A binder for this site faces a mixed chemical problem. The target, a putative transcriptional regulator from Terriglobus, presents a largely helical surface on which acidic and basic side chains flank nonpolar ones. Covering the nonpolar groups releases water favourably, but any polar group buried along with them needs a new partner.

The target sequence is: MSKKKDKPEKPAATTIAEDAAAMHAISRALADPRRVEVLRMIACSESTSCMDLRTAMTMNPATLSHHMKQLETAGLIETRRDGKLVRATLRKKTWKSYLAHLKSFAA

The starting binder, a 124-residue nanobody, is: QVQLVESGGGLVQAGGSLKVSCAASGRTSNINLMAWFRQAPGKEREFVSGILRSGRALYADSVKGRFTISRDNTKNTVSLQMDSLKPEDTAVYYCAAGYGPFLSSLREEFMDYWGQGTQVTVSS

The two are predicted to dock like this:
């Protein structure tokens, strides 16, 4: 079985299924327009606090916390505590890998 | 915020064996991808082997059957056992790690963190 040194030649059936499930999980997280808006605001800045998001979106804390958790579980953002604030940043390489995966459908 | 430290490199005779290891420290809880790349003098860095948190592993064709990757999710380490070594395996071996969820993300452009590398030299 030969192929280019730095890429697998062809994914096994299990590999295809595993990547499809991961892709579906991200797609499901993006299926809520309010959650996409939260993601957009996080992506527009280097780091965004929950307070800034609540103010900008007029969103109660419990609803925002739910959306943040869904994005974090899907691997799209990283959160951390900064004093009394929870801050979020986009995981850019995860985002880029999701887009590359989708692009491969039409390549 | 994640630091990768390789160890275990050195000089070995052709046909011999060597094990390289990589320890990840810092905020490692969401690291899914761990991989080894290598760069020989005058060549581009190339994929050698990678492994997901699930234990799924991939190998470059040039090392299949000779190299075995393993991962300890509790210690946040990845190891590469290299058997039947050839002079063409001589390179700096780099540990890399990433957050990406896909097996197809075991590629240089999707790695979030890189180690400093460890030299492996195979003499004839």
């Amino acid at each position: 079985m030969s192929k280019k040194k730095d890429k697998p030649e062809k994914p096994a059936a299990t590999t295809i299924a595993e990547d499809a499930a991961a892709m579906h999980a991200i797609s499901r997280a993006l299926a809520d327009p309010r959650r996409v808006e939260v993601l957009r605001m996080i992506a527009c800045s280097e780091s965004t606090s929950c307070m800034d998001l609540r103010t900008a979106m007029t969103m109660n804390p419990a609803t925002l916390s739910h959306h943040m958790k869904q994005l974090e579980t899907a691997g799209l953002i990283e959160t951390r505590r900064d004093g009394k604030l929870v801050r979020a940043t986009l995981r850019k390489k995860t985002w880029k890998s999701y887009l590359a995966h989708l692009k491969s459908f039409a390549a | 915020q994640v630091q990768l430290v390789e160890s275990g490199g050195g000089l070995v005779q052709a046909g011999g064996s060597l094990k390289v290891s990589c320890a990840a420290s810092g905020r490692t809880s969401n690291i899914n991808l761990m991989a080894w790349f290598r760069q020989a003098p005058g060549k581009e860095r190339e994929f050698v082997s990678g492994i997901l948190r699930s234990g799924r592993a991939l190998y470059a064709d040039s090392v299949k059957g000779r190299f075995t990757i393993s991962r300890d999710n509790t210690k946040n380490t990845v190891s590469l056992q290299m058997d039947s070594l050839k002079p063409e395996d001589t390179a700096v071996y780099y540990c890399a790690a990433g957050y990406g969820p896909f097996l197809s993300s075991l590629r240089e452009e999707f790695m979030d963190y890189w180690g400093q590398g460890t030299q492996v030299t195979v003499s004839s």

Residues are numbered sequentially along each chain, without an antibody numbering scheme. All structures and binding outcomes here come from computation, and none is measured.

In the starting model, the binder's CDR1 reaches a target strand at E78, its CDR2 meets target E18, and its CDR3 lies against the helices bearing D19 and S97. Each mutant is made from the current lead, the best design so far, and compared with it.

## Mutant 1

Under R56S and G100N, interaction with the target is predicted to be favoured. In CDR2, R56 forms a salt bridge with target E18, whereas the compact serine hydrogen-bonds to it. In CDR3, G100 only grazes the target, but asparagine hydrogen-bonds to target S97 and the backbone of K93. These new bonds plausibly help, although the whole pose also shifts. Both substitutions are carried forward.

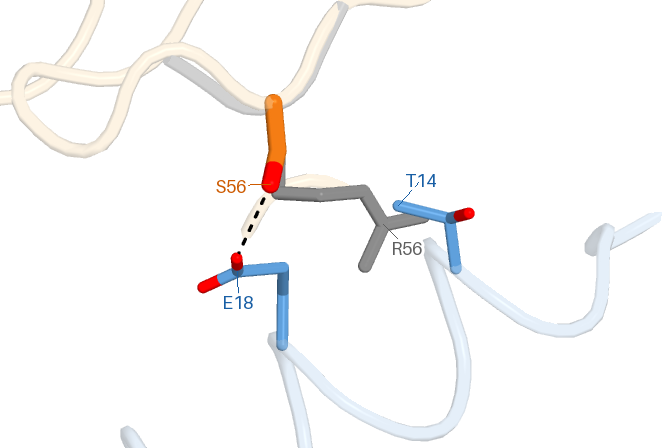
R56S near target T14 and E18, with the old binder laid onto the new pose; the old side chain is gray, the new one orange and the target's residues blue. In every panel, a dashed line is a polar contact in that particular model; some don't hold up in repeat predictions, and the text doesn't count them.

## Mutant 2

Following N100L, S104N and D112W, the target is predicted to be bound far worse than by the current lead. No reliable complex emerges. All three CDR3 residues make polar contacts in the lead: N100 with target S97 and K93, S104 with D19 and H101, and D112 with K93. Leucine cannot hydrogen-bond through its side chain, and tryptophan cannot form a salt bridge, which may explain the loss. The lead stands.

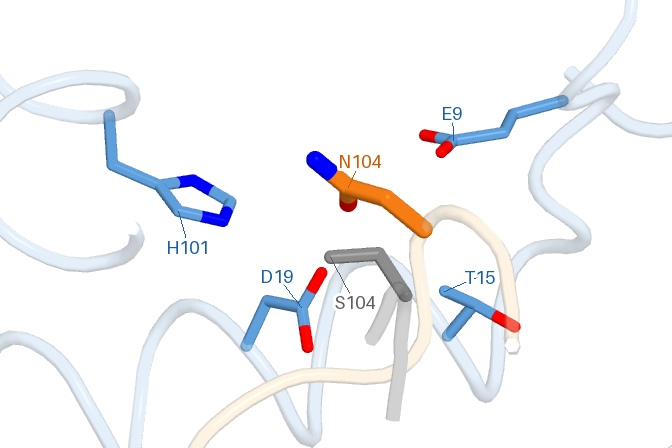
S104N laid onto the earlier pose, near target T15, D19 and H101.

## Mutant 3

With R27D, F102V and L103F, predicted binding suffers greatly. The model finds no convincing pose. In the lead, binder F102 nestles among target D19, A22, M23, I26, S97, Y98 and H101, a space valine would probably underfill. Aspartate at CDR1 position 27 also reverses a charge paired with target E72, while phenylalanine enlarges binder L103 beside target T15 and E18. None is kept.

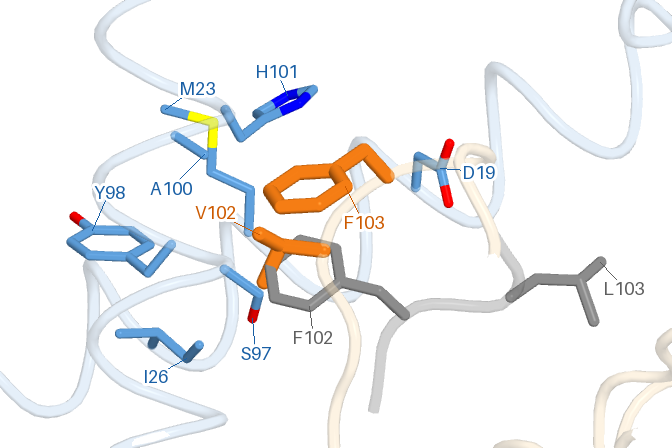
F102V and L103F near target D19, M23, I26, Y98 and H101.

## Mutant 4

Relative to the current lead, L52H and S105Q improve predicted binding. In CDR2, leucine merely rests against target E18, while histidine adds a hydrogen bond, a natural match for a carboxylate. In CDR3, glutamine gives up serine's hydrogen bond to target S97 but lies along both S97 and A100. Binder F110 gains contact with the same residues, and the salt bridge from binder D112 disappears. Either substitution could be responsible, and both join the lead.

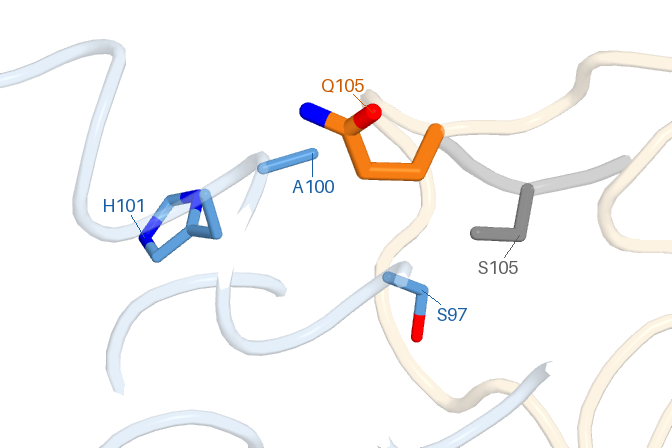
S105Q beside target S97, A100 and H101.

## Mutant 5

If F102V, S104L and M111E are introduced, binding is expected to weaken sharply. Again the binder cannot be placed with confidence. Besides shrinking F102, this mutant removes the S104 hydroxyl that bonds to target D19, potentially leaving that acid against hydrocarbon. Binder M111 bonds to target K93 through the backbone, so the effect of glutamate there is unclear. The mutant is discarded.

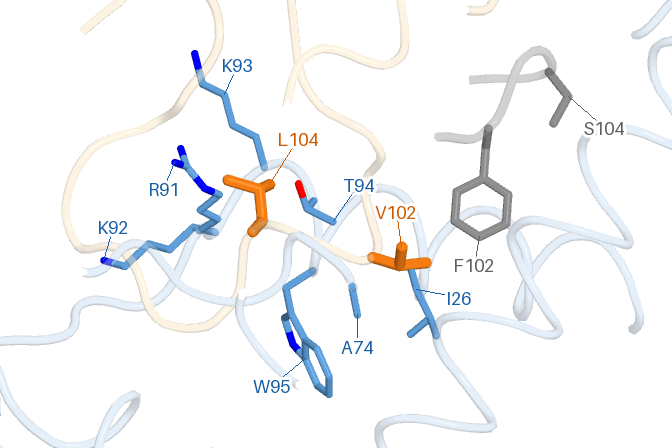
F102V and S104L laid onto the earlier pose, with target I26, R91, K93 and T94.

## Mutant 6

The prediction for Y99R with N100T is, in short, far worse. Binder Y99 lies against target R91. Arginine in its place gains a salt bridge to target E78 but brings positive charge close to R91. Threonine loses asparagine's hydrogen bond to target S97, and in the shifted pose binder F102 and F110 both shed contacts. The new salt bridge apparently cannot offset these costs, and the lead is unchanged.

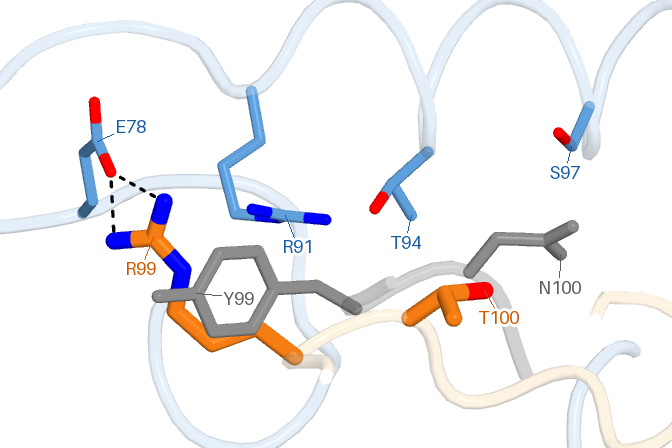
Y99R and N100T near target E78, R91, T94 and S97.

## Mutant 7

Under R107M, E109D and F110W, all in CDR3, the modelled interaction is disfavoured. Binder F110 covers target K96, S97 and A100, whereas tryptophan leans on K93 and K96, suggesting that the larger ring fits this helix less well. Position 107 loses a marginal contact, and D109 gains a backbone hydrogen bond to target K93. The substitutions are dropped.

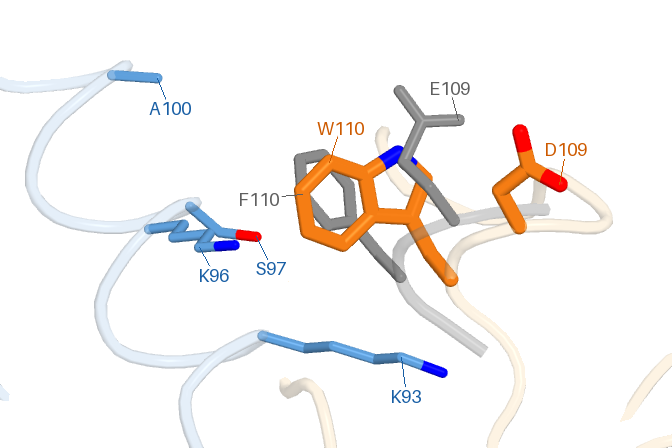
F110W and E109D beside target K93, K96, S97 and A100.

## Mutant 8

Following N30S, L33T and L58K, the target is predicted to be bound better than by the current lead. Direct contacts do little to explain this. In CDR1, position 30 stays marginal and position 33 makes no lasting contact, while position 58 in CDR2 only brushes target T15 before and after. The effect may be indirect, since binder S104 and Q105 now both engage target H101. All three are carried forward.

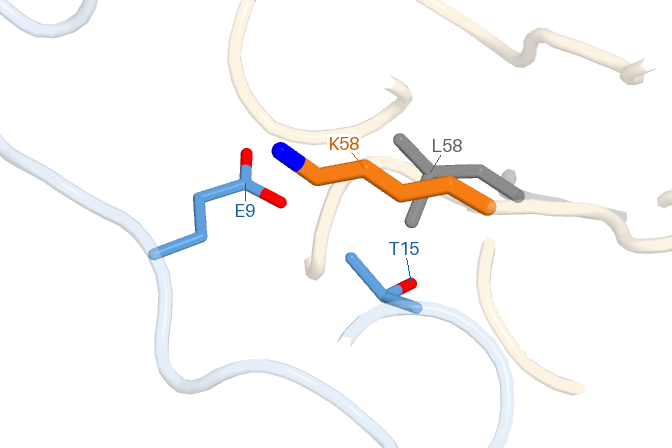
L58K near target E9 and T15.

## Mutant 9

With K58A and Q105S, predicted binding suffers heavily. Position 58 remains peripheral, just touching target T15. Glutamine at 105 spans target S97, A100 and H101, but serine scarcely reaches S97. Lost coverage of this helix is the likelier cause, consistent with mutant 4, though neither mutant changes 105 alone. The lead keeps K58 and Q105.

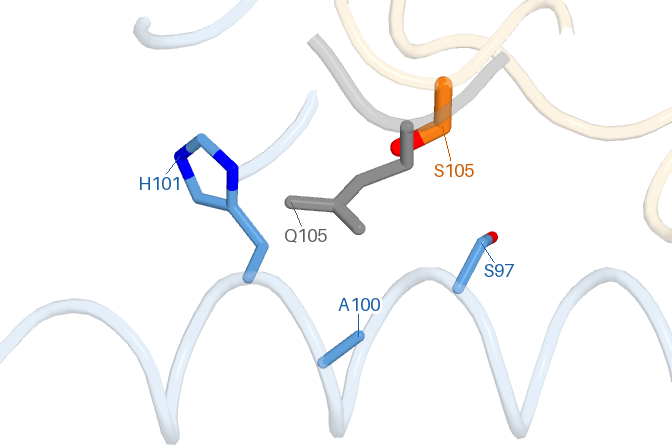
Q105S beside target S97, A100 and H101.

## Mutant 10

S54P and F102N greatly reduce predicted binding relative to the current lead. No trustworthy pose is found. Proline removes a CDR2 hydroxyl that bonds to target E18 and also constrains the loop. Asparagine replaces the F102 ring with a small amide, probably a poor partner for target M23 and I26. Neither is retained.

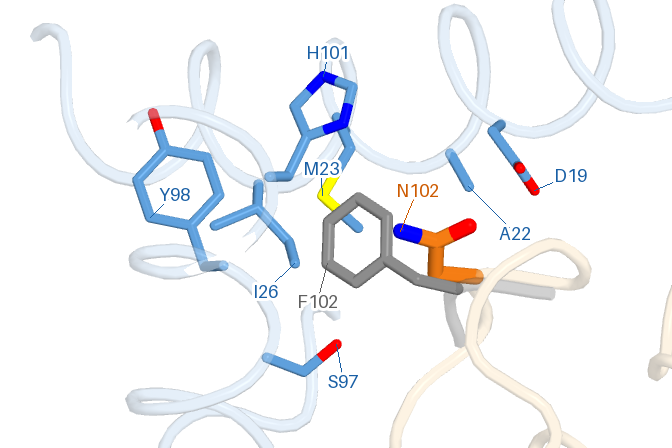
F102N among target D19, A22, M23, I26, S97, Y98 and H101.

## Mutant 11

If Y59F, F110I and M111F are introduced, binding is expected to weaken markedly. Position 59 makes no stable contact either way, and 111 keeps its backbone bond to target K93. The visible change is at 110, where isoleucine only skims the helix that phenylalanine covers. Binder N100, S104 and Q105 also lose contacts. Together with mutant 7, this suggests that shape matters at 110 beyond simple hydrophobicity. The lead stands.

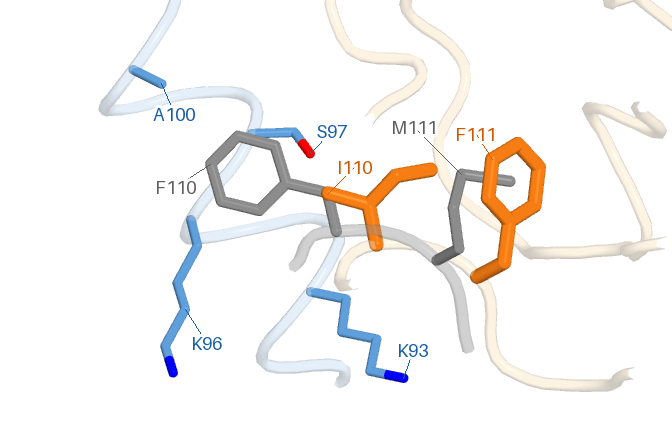
F110I and M111F near target K93, K96, S97 and A100.

## Mutant 12

For L103Y with Q105K, the predicted verdict is far worse. The complex cannot be modelled reliably. In the lead, L103 fits against target T15 and E18 while its backbone bonds to D19, an arrangement that a bulky ring might disturb, as it might in mutant 3. Lysine puts a charge where neutral glutamine meets target A100 and H101. Both are set aside.

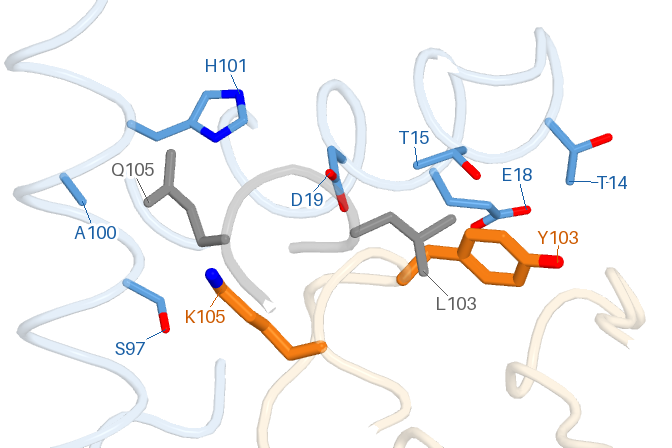
L103Y and Q105K near target T15, E18, D19, S97 and H101.

## Mutant 13

Under Y99R and R107G, the interaction is predicted to be strongly disfavoured. No dependable pose results. As in mutant 6, arginine replaces a tyrosine lying on target R91, so charge repulsion is a plausible cause. Binder R107 hardly touches the target, but glycine could loosen CDR3. The lead is unchanged.

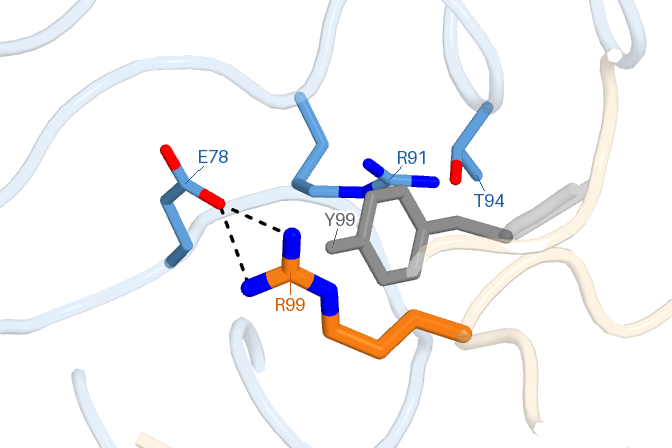
Y99R near target E78, R91 and T94.

## Mutant 14

Following Y59R, Y99F and P101E, the target is predicted to be bound much less well. Arginine at the previously uninvolved position 59 gains a salt bridge to target E9, and F99 preserves the contact with target R91. Glutamate, however, loses proline's close fit against target A22 and brings a negative charge near D19. That change, with the loss of proline's rigidity, may outweigh the new bridge. None is kept.

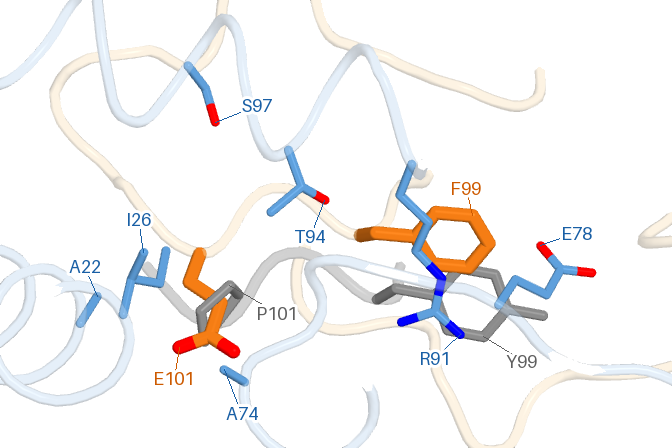
P101E and Y99F near target A22, I26, A74 and R91.

## Mutant 15

With K58F and S104T, predicted binding is essentially unaffected. Threonine retains a hydroxyl and the bonds to target D19, losing the one to H101 while touching P11. Phenylalanine turns a glancing contact at 58 into packing against target P11 and T15. The gains and losses appear to balance, and the current lead stays.

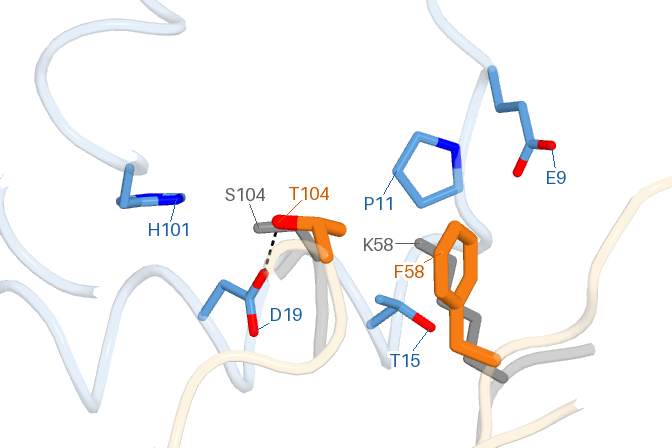
S104T and K58F near target P11, T15, D19 and H101.

## Mutant 16

Compared with the current lead, H52G and P101F reduce predicted binding substantially. Glycine forfeits histidine's hydrogen bond and packing with target E18. Phenylalanine still meets target A22 and extends to A74, so added nonpolar contact does not rescue the mutant. The lost bond or a more flexible CDR3 could be responsible. The mutant is discarded.

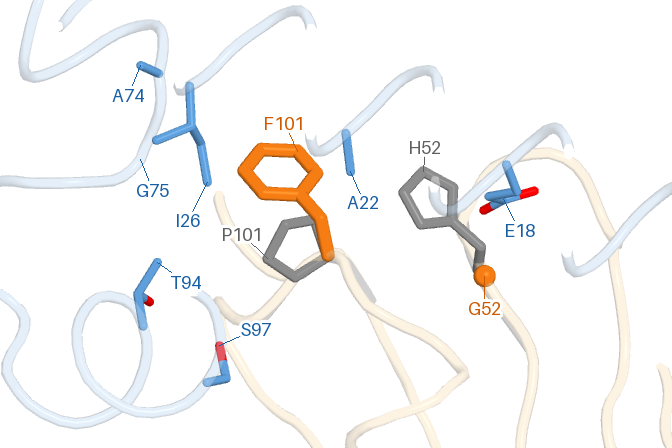
P101F and H52G near target E18, A22, I26 and A74.

## Mutant 17

If Y99F, F102R and M111I are introduced, binding is expected to become far weaker. No confident placement emerges. F99 keeps its target contact in mutant 14, and 111 binds through its backbone, so suspicion falls on R102. It would push a charge into the largely nonpolar space by target M23 and I26. The lead stands.

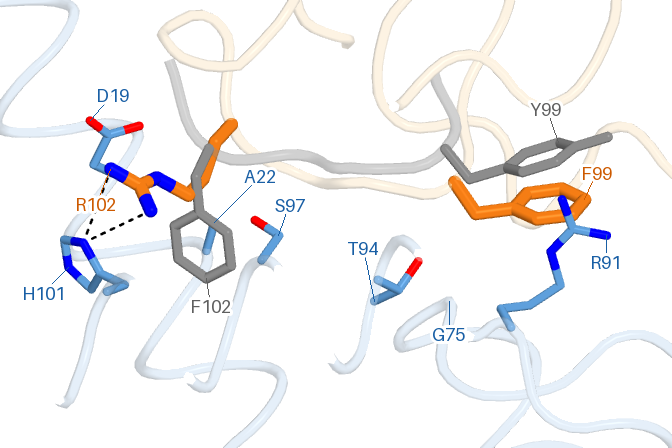
F102R and Y99F near target D19, A22, R91, S97 and H101.

## Mutant 18

The forecast for Y99Q, N100Q and P101M is, in brief, much worse. The model settles on no credible complex. This mutant removes the ring on target R91, lengthens the amide that bonds to target S97 and replaces the proline on target A22. Three flexible side chains in a row may leave CDR3 poorly organised. None is carried forward.

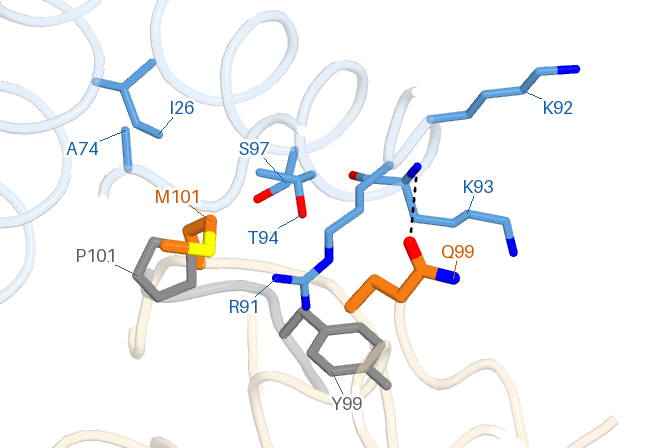
P101M and Y99Q near target I26, R91, T94 and S97.

## What this target wants

The best design overall is mutant 8, which carries N30S, L33T, L52H, R56S, L58K, G100N and S105Q. Its modelled interface is confident, and it is predicted to bind far better than the starting nanobody.

Its sequence is: QVQLVESGGGLVQAGGSLKVSCAASGRTSSINTMAWFRQAPGKEREFVSGIHRSGSAKYADSVKGRFTISRDNTKNTVSLQMDSLKPEDTAVYYCAAGYNPFLSQLREEFMDYWGQGTQVTVSS

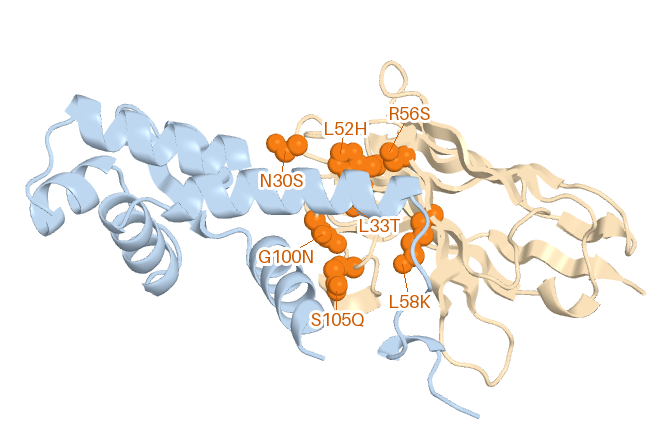
The final complex, with the target pale blue, the binder pale orange and side chains that differ from the start as orange spheres.

Because substitutions come in groups, preferences at single positions are inferences. The predictions favour an interface centred on binder F102, whose ring sits between the target's helices. Every mutant replacing it loses a confident pose. Around it, they favour proline at 101 against target A22, leucine at 103 by T15, an aromatic ring at 99 on R91, and phenylalanine at 110 across K96, S97 and A100.

For the polar surroundings, the predictions favour neutral hydrogen-bonding side chains: binder H52, S54 and S56 around target E18, a small hydroxyl residue at 104 for D19, asparagine at 100 for S97, and glutamine at 105 reaching towards H101. Binder R27 adds a salt bridge to target E78 at the edge.

They disfavour smaller or polar replacements for F102, rings at 103, arginine at 99 beside target R91, and any loss of the close fit at 101, 105 or 110. An extra salt bridge at the rim is not predicted to compensate for disturbing this core.